Interviewer: The starting design is a 63-residue minibinder: MPDEPMTLEEFRRRAEASGSKQEAKRAFFEFIETLFLAGSLDGEEGQAAMTILEAVQARLARQ

Its target is the non-functional pseudokinase ZRK2-like from Juglans regia: MAREIANAISYLHTAFSRPIIHNNIEPQNIFIDCHGVPKLTGFSNSLIIPEGETHVKDDSYDRKFSWPRRLLCPHYRKTGCITEKTDVYSFGVTLLRILATNTKVYPVILAGELRGAGVEQQIQAVRDLAIRCMKEEPMERPTMVDVTKELRRIEKSIP

This is the structural model for those sequences.
Amino acid sequence: MAREIANAISYLHTAFSRPIIHNNIEPQNIFIDCHGVPKLTGFSNSLIIPEGETHVKDDSYDRKFSWPRRLLCPHYRKTGCITEKTDVYSFGVTLLRILATNTKVYPVILAGELRGAGVEQQIQAVRDLAIRCMKEEPMERPTMVDVTKELRRIEKSIP
Amino acid sequence: MPDEPMTLEEFRRRAEASGSKQEAKRAFFEFIETLFLAGSLDGEEGQAAMTILEAVQARLARQ
């Protein structure tokens, strides 16, 4: 589940002629369809990085985020700059939120791929990945391609 | 979600009829969301939509 969403985000960042930034990665924008397949939604804040540019500067008062401001990307909060690494940060927050709510009862987004022997080690690996996604400095954060690869590695580590 | 998914041709019509770059961009992301909900991430329709959007925005910039 988490890997499917990470792959969708990496597709937005890399597959088009210009990077697309979702800019609102959060649990409410992950829809589980009638076949149990997770789908990324909620593109109302989404942006396209212009040719020759590395970022978009946010100049809108009308953006609506579900996350409180203290959980938004710190680079965005300081500078108003939106990049691929803005989505990486929000994905990290989303992973930690899911892990915190799924400790005992409903690990819906992660559960199917991470259950079984060694679950505690896999949960720690996902937590560590989320922390890397939330590094203060955007350049220290992995790309969503790297995140997708790491989630696949964690899934395959099931004994 | 829309009751009727936007097709690429419907996106083209909306984008080409748009009076502003922002209006065209909004239509583009409505279309992209339709592709993501359908699981259609193979790229052909998404790439076509990006090409259409870029052409429309270039035209609007000249006006």

How does the binder sit?

Designer: Every structure and outcome here is predicted, not measured. On the binder's second helix, Phe28, Phe29, Ile32 and Phe36 cover a hydrophobic target surface that includes Leu12, Ile20, Phe43 and Ile48. The following loop holds Leu41 against target Tyr11, and the third helix lays Gln47 and Met50 on target Phe16.

Interviewer: Is the binder better or worse with arginine in place of Gln22, threonine in place of Asp42, aspartate in place of Gln47 and glycine in place of Ala49?

Designer: Better, by prediction, so this mutant becomes the incumbent, the design that further mutations build on. Asp47 trades a hydrogen bond to target Ala15 for bonds to the backbone and side chain of target Ser17. Thr42 only grazes the target, and the other two make no lasting contact. Asp47 plausibly helps, though its effect isn't isolated.

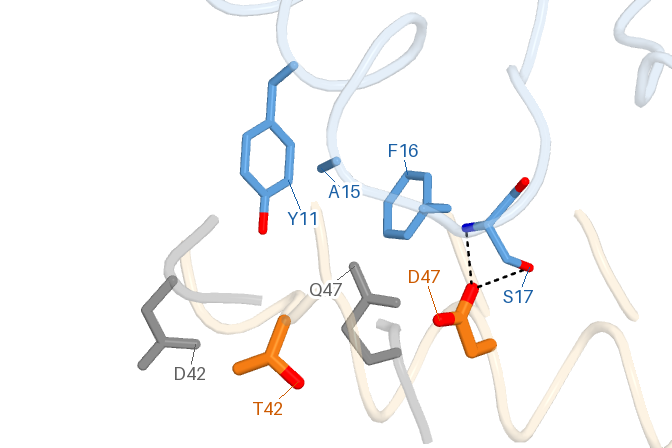
Aspartate in place of Gln47 and threonine in place of Asp42 near target Tyr11 and Ser17, with old side chains gray, new ones orange and target residues blue. Only one of the repeated predictions is pictured each time, with dashes for its possible hydrogen bonds; the description keeps to bonds found in a majority of the models.

Interviewer: True or false: threonine in place of Lys25, isoleucine in place of Phe36 and glutamine in place of Glu54 strengthen binding.

Designer: False; predicted binding weakens. Ile36 keeps target Phe43 but loses Ala8 and Leu12, which the larger ring reaches. Neutral Gln54 also gives up the incumbent's salt bridge to target Arg18.

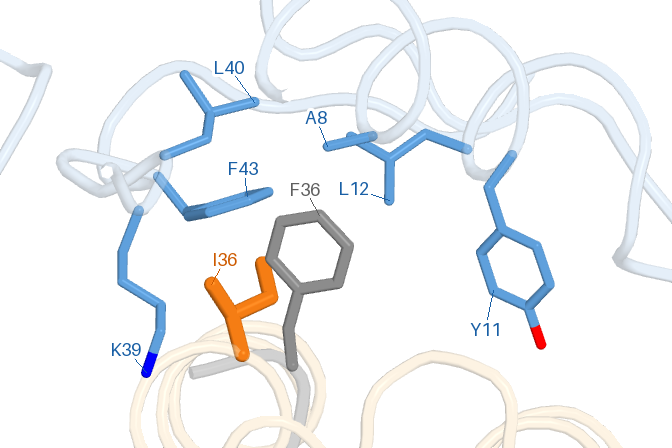
Isoleucine in place of Phe36, near target Ala8, Leu12 and Phe43.

Interviewer: Do phenylalanine in place of Lys25, threonine in place of Ile32, glutamate in place of Met50 and tyrosine in place of Leu53 make a weaker or stronger partner?

Designer: Far weaker, the prediction suggests, with no reliable placement on the target. In the incumbent, Ile32 and Met50 both meet target Ile20, so polar replacements may suit that greasy patch poorly.

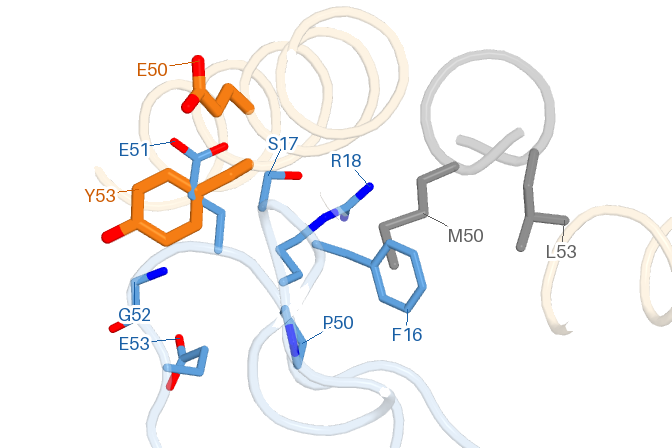
Glutamate in place of Met50 and tyrosine in place of Leu53, overlaid on the earlier pose near target Phe16 and Arg18.

Interviewer: Which way does binding move with phenylalanine in place of Lys25 and leucine in place of Gly46?

Designer: Sharply downward, as modelled. Gly46 merely brushes target Phe16, whereas leucine rests on it and on target Ile20. Binder Phe28 and Ile32 lose their hold on that isoleucine, so the added bulk may displace existing packing.

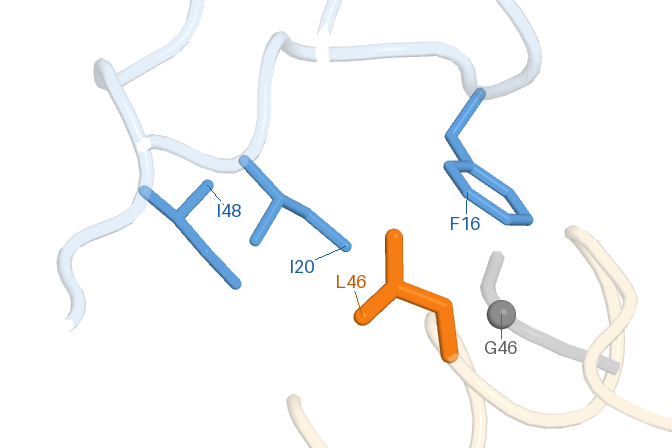
Leucine in place of Gly46, near target Phe16, Ile20 and Ile48.

Interviewer: With leucine in place of Phe36 and glutamine in place of Leu41, does the mutant retain less affinity than the incumbent?

Designer: Yes, far less is predicted, and its position is uncertain. Phe36 normally reaches target Ala8, Leu12 and Phe43, while Leu41 covers target Tyr11 and Phe16. Shrinking one and making the other polar probably undermines both patches.

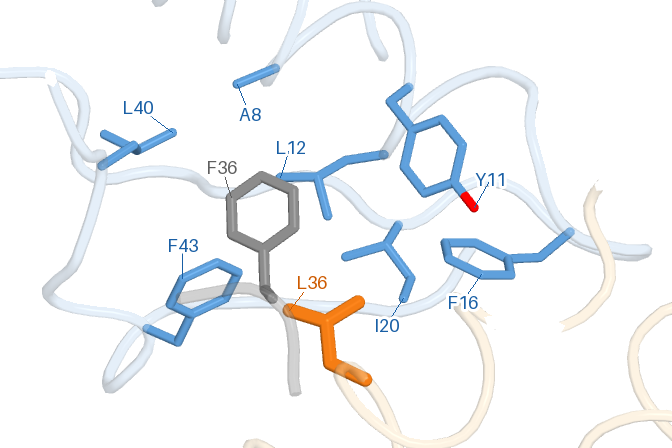
Leucine in place of Phe36, overlaid on the earlier pose near target Ala8, Leu12 and Phe43.

Interviewer: Do serine in place of Glu33, tryptophan in place of Thr42 and glutamine in place of Met50 make a better or worse binder?

Designer: A much worse one, by prediction, without a dependable pose. Serine may be too short for Glu33's hydrogen bonds to target Thr41 and Gly42, and glutamine brings polarity to Met50's largely hydrophobic site.

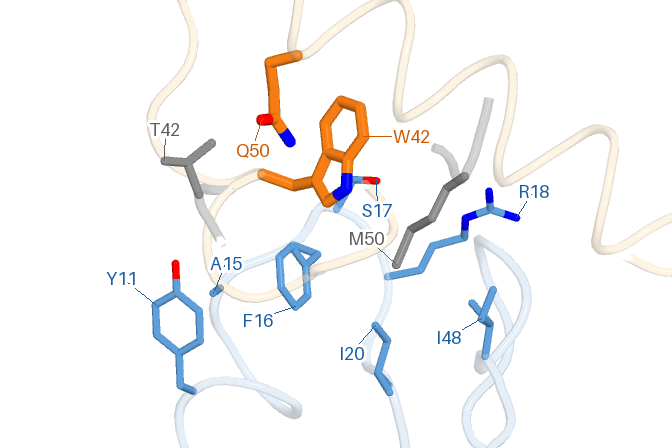
Tryptophan in place of Thr42 and glutamine in place of Met50, overlaid on the earlier pose near target Tyr11, Phe16 and Ile20.

Interviewer: True or false: isoleucine in place of Ala27, serine in place of Thr34 and proline in place of Gly43 strengthen binding.

Designer: True, modelled binding improves, and all three carry forward. Pro43 settles against target Ala15, which glycine only skims. It also begins the third helix, where proline's rigidity may help. The other two positions have no stable target contact before or after.

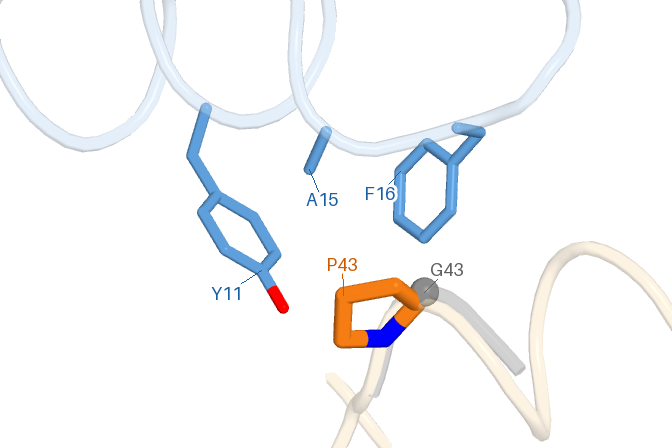
Proline in place of Gly43, near target Tyr11, Ala15 and Phe16.

Interviewer: Is the mutant with isoleucine in place of Phe29, valine in place of Glu33 and isoleucine in place of Leu37 weaker or stronger?

Designer: Much weaker in the prediction, which cannot place it convincingly. Phe29's ring spans target Ile20, Phe43 and Ser46 through Ile48, a reach isoleucine probably lacks. Valine cannot make Glu33's side-chain hydrogen bonds, and three beta-branched residues may strain the helix.

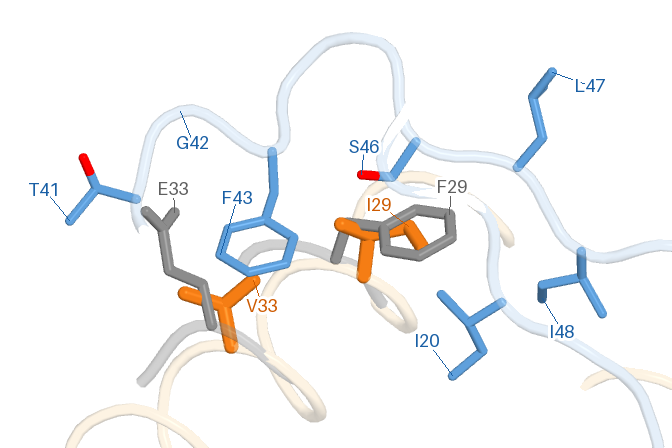
Isoleucine in place of Phe29 and valine in place of Glu33, near target Thr41, Phe43 and Ile48.

Interviewer: Where does binding go with histidine in place of Phe29, valine in place of Leu41, tyrosine in place of Pro43 and phenylalanine in place of Met50?

Designer: Steeply down, as computed, with no trustworthy pose. All four original residues make nonpolar contacts, from target Tyr11 across to Ile48. Their fit is probably disrupted, but no single mutation can be blamed.

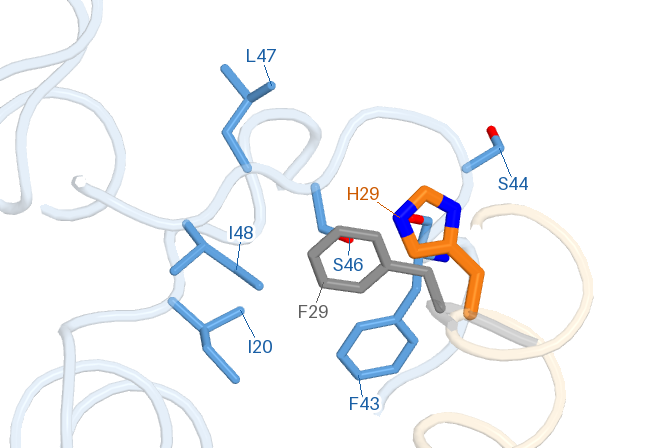
Histidine in place of Phe29, near target Ile20, Phe43 and Ile48.

Interviewer: Is affinity lower with arginine in place of both Phe36 and Leu37, lysine in place of Gly46 and alanine in place of Asp47?

Designer: Yes, expected affinity is far lower, and the placement is unresolved. Positive charges now occupy positions that face target Leu12, Phe31 and Phe16 in the incumbent, a likely mismatch. Alanine also lacks the carboxylate that bonds to target Ser17.

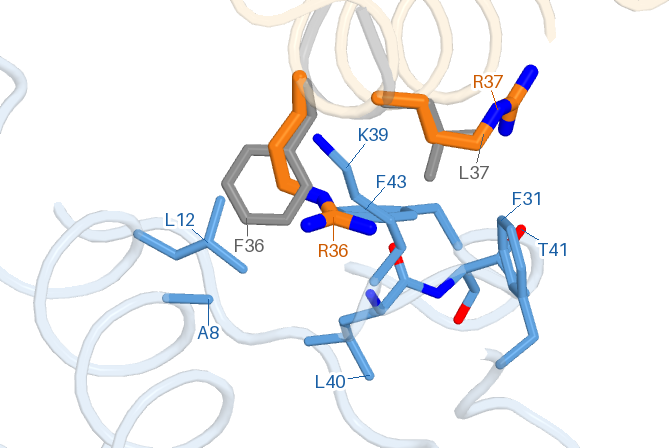
Arginine in place of Phe36 and Leu37, overlaid on the earlier pose near target Leu12, Phe31 and Lys39.

Interviewer: Is the binder better or worse with serine in place of Met1 and aspartate in place of Glu54?

Designer: Better, as predicted, and this is the new incumbent. Asp54 keeps the salt bridge to target Arg18 with a shorter side chain, while Ser1 drops a faint contact with target Cys34. The contacts don't explain the gain.

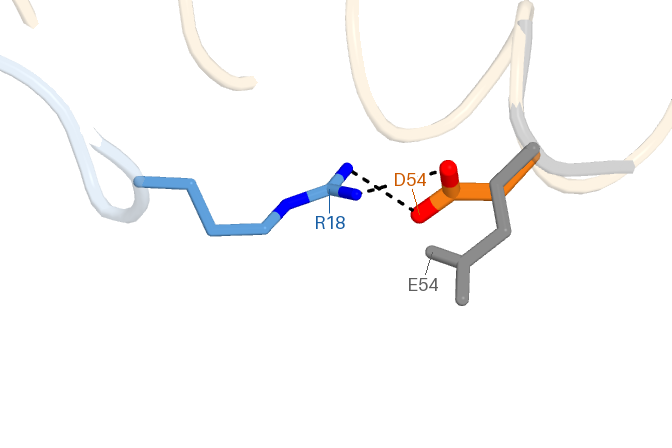
Aspartate in place of Glu54, beside target Arg18.

Interviewer: True or false: leucine in place of both Phe28 and Met50, glutamate in place of Asp47 and serine in place of Asp54 strengthen binding.

Designer: False; computed binding gets weaker. Leu28 scarcely reaches target Ile48, Leu50 loses target Ile20, and Ser54 offers target Arg18 a hydrogen bond instead of a salt bridge. Glu47 preserves the bonds to target Ser17, so the cost may lie with the others.

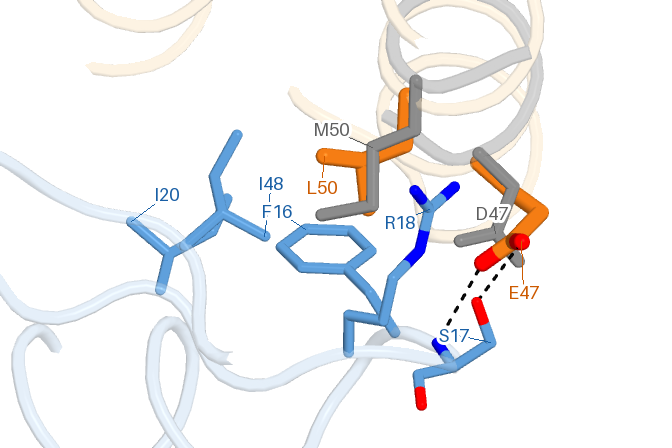
Leucine in place of Met50 and glutamate in place of Asp47, near target Ser17, Arg18 and Ile20.

Interviewer: Do glutamate in place of Leu37 and tyrosine in place of Asp47 give a weaker or stronger partner?

Designer: Far weaker, it appears from the prediction. Glu37 gains a hydrogen bond to target Thr41 but leaves target Phe31. Tyr47 leans on target Ser17 without either of aspartate's hydrogen bonds.

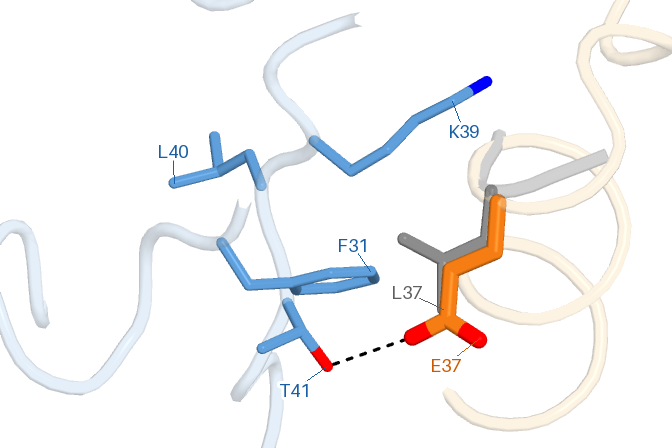
Glutamate in place of Leu37, near target Phe31, Lys39 and Thr41.

Interviewer: Which direction does binding take with isoleucine in place of Leu41 and glutamate in place of Met50?

Designer: Predicted binding falls a long way. Ile41 keeps leucine's contacts. Glu50 forms a salt bridge with target Arg18 but abandons target Phe16, Ile20 and Ile48, suggesting that a charge pair cannot replace this hydrophobic packing.

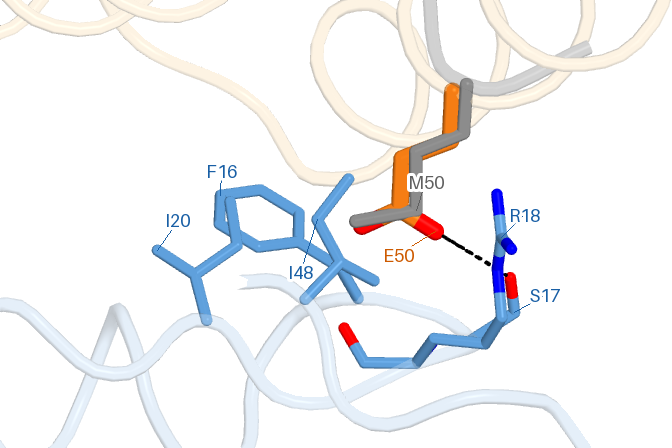
Glutamate in place of Met50, near target Phe16, Arg18, Ile20 and Ile48.

Interviewer: Does less affinity remain with proline in place of Ile32, phenylalanine in place of Leu37, valine in place of Leu41 and leucine in place of Asp47?

Designer: Yes, much less is expected, and no credible pose emerges. Proline may distort the second helix where Ile32 meets target Ile20, and leucine's side chain cannot hydrogen-bond to target Ser17.

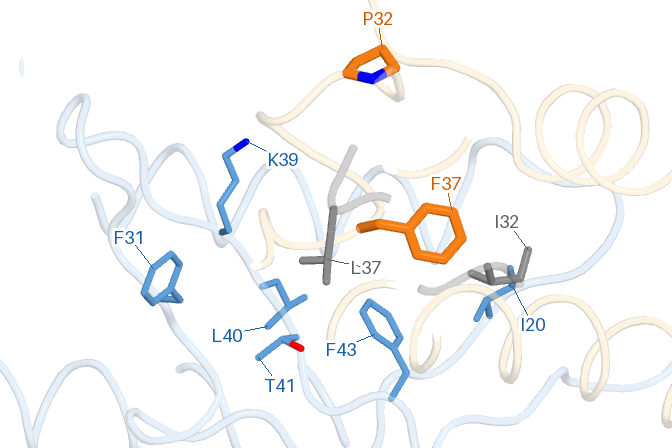
Phenylalanine in place of Leu37 and proline in place of Ile32, near target Ile20, Phe31 and Phe43.

Interviewer: Better or worse: glutamate in place of both Arg22 and Leu37, tryptophan in place of Phe28 and tyrosine in place of Phe29?

Designer: Far worse, as modelled. Trp28 still meets target Ile48 and Glu37 target Phe31, but Tyr29 loses target Ile20 and Ser46 through Ile48, lying on Phe43 and Ser44. Its hydroxyl may fit the original site poorly.

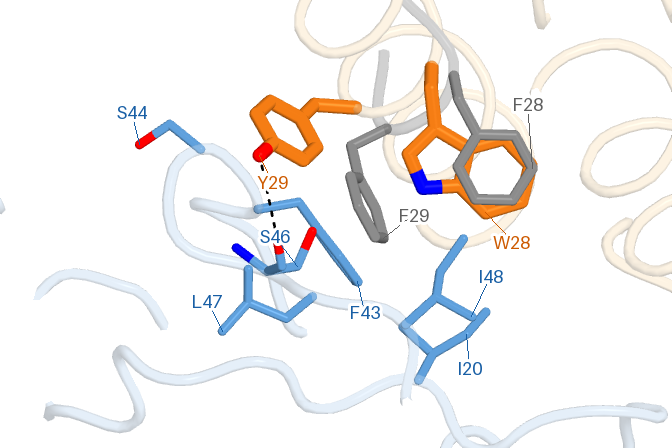
Tyrosine in place of Phe29 and tryptophan in place of Phe28, near target Phe43, Ser44 and Ile48.

Interviewer: True or false: tyrosine in place of Phe28, valine in place of both Phe29 and Gly46, and methionine in place of Phe36 strengthen binding.

Designer: False; predicted binding declines. Val29 retains only target Phe43, and Met36 loses target Ala8 and Leu40. Val46 presses on target Phe16, but the added contacts apparently fail to make up for the two lost rings.

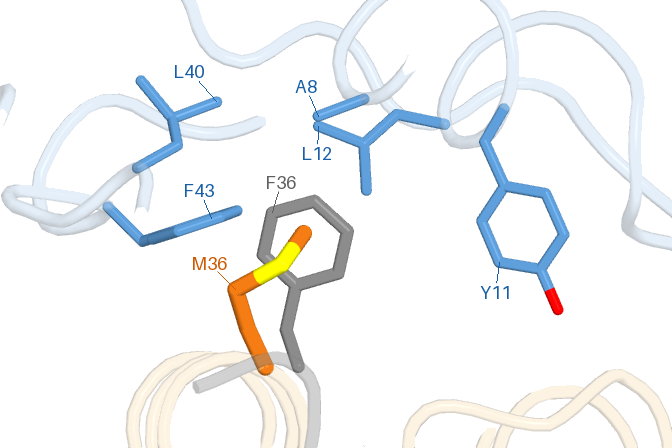
Methionine in place of Phe36, near target Ala8, Leu12, Leu40 and Phe43.

Interviewer: Is the partner weaker or stronger with alanine in place of Arg22, aspartate in place of Glu33 and glycine in place of Asp47?

Designer: Weaker, by prediction. The shorter Asp33 keeps the hydrogen bond to target Thr41 but misses the backbone of target Gly42. Gly47 loses both bonds to target Ser17, while position 22 stays off the interface.

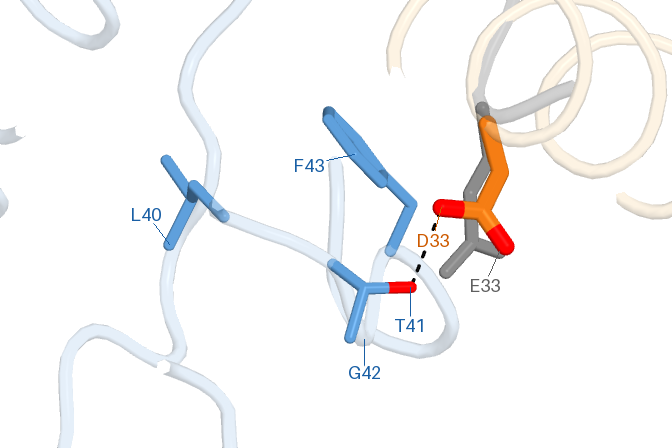
Aspartate in place of Glu33, near target Thr41, Gly42 and Phe43.

Interviewer: Which design is best overall?

Designer: The incumbent, with a confidently modelled interface and far better predicted binding than the start: SPDEPMTLEEFRRRAEASGSKREAKRIFFEFIESLFLAGSLTPEEGDAGMTILDAVQARLARQ

Its new residues are Ser1, Arg22, Ile27, Ser34, Thr42, Pro43, Asp47, Gly49 and Asp54.

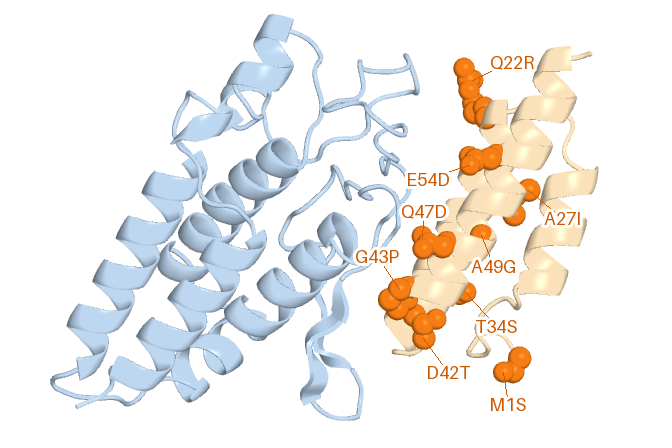
The final complex, with the target pale blue, the binder pale orange and side chains that differ from the start as orange spheres.

Interviewer: What does this target want from a binder?

Designer: The mutations come in groups, so individual preferences are inferred. The predictions favor a hydrophobic centre: phenylalanine at binder positions 29 and 36 around target Phe43, and methionine at 50 across target Phe16, Ile20 and Ile48, supported by binder Phe28, Ile32, Leu37 and Leu41.

Around it, they favor acidic side chains of the right length: Glu33 for target Thr41 and Gly42, Asp47 for target Ser17 and Asp54 for target Arg18. Proline appears to suit binder position 43, and glycine position 46. They disfavor shrinking the central rings, crowding position 46, and putting polar or charged groups on the hydrophobic face, even when that adds a hydrogen bond or salt bridge.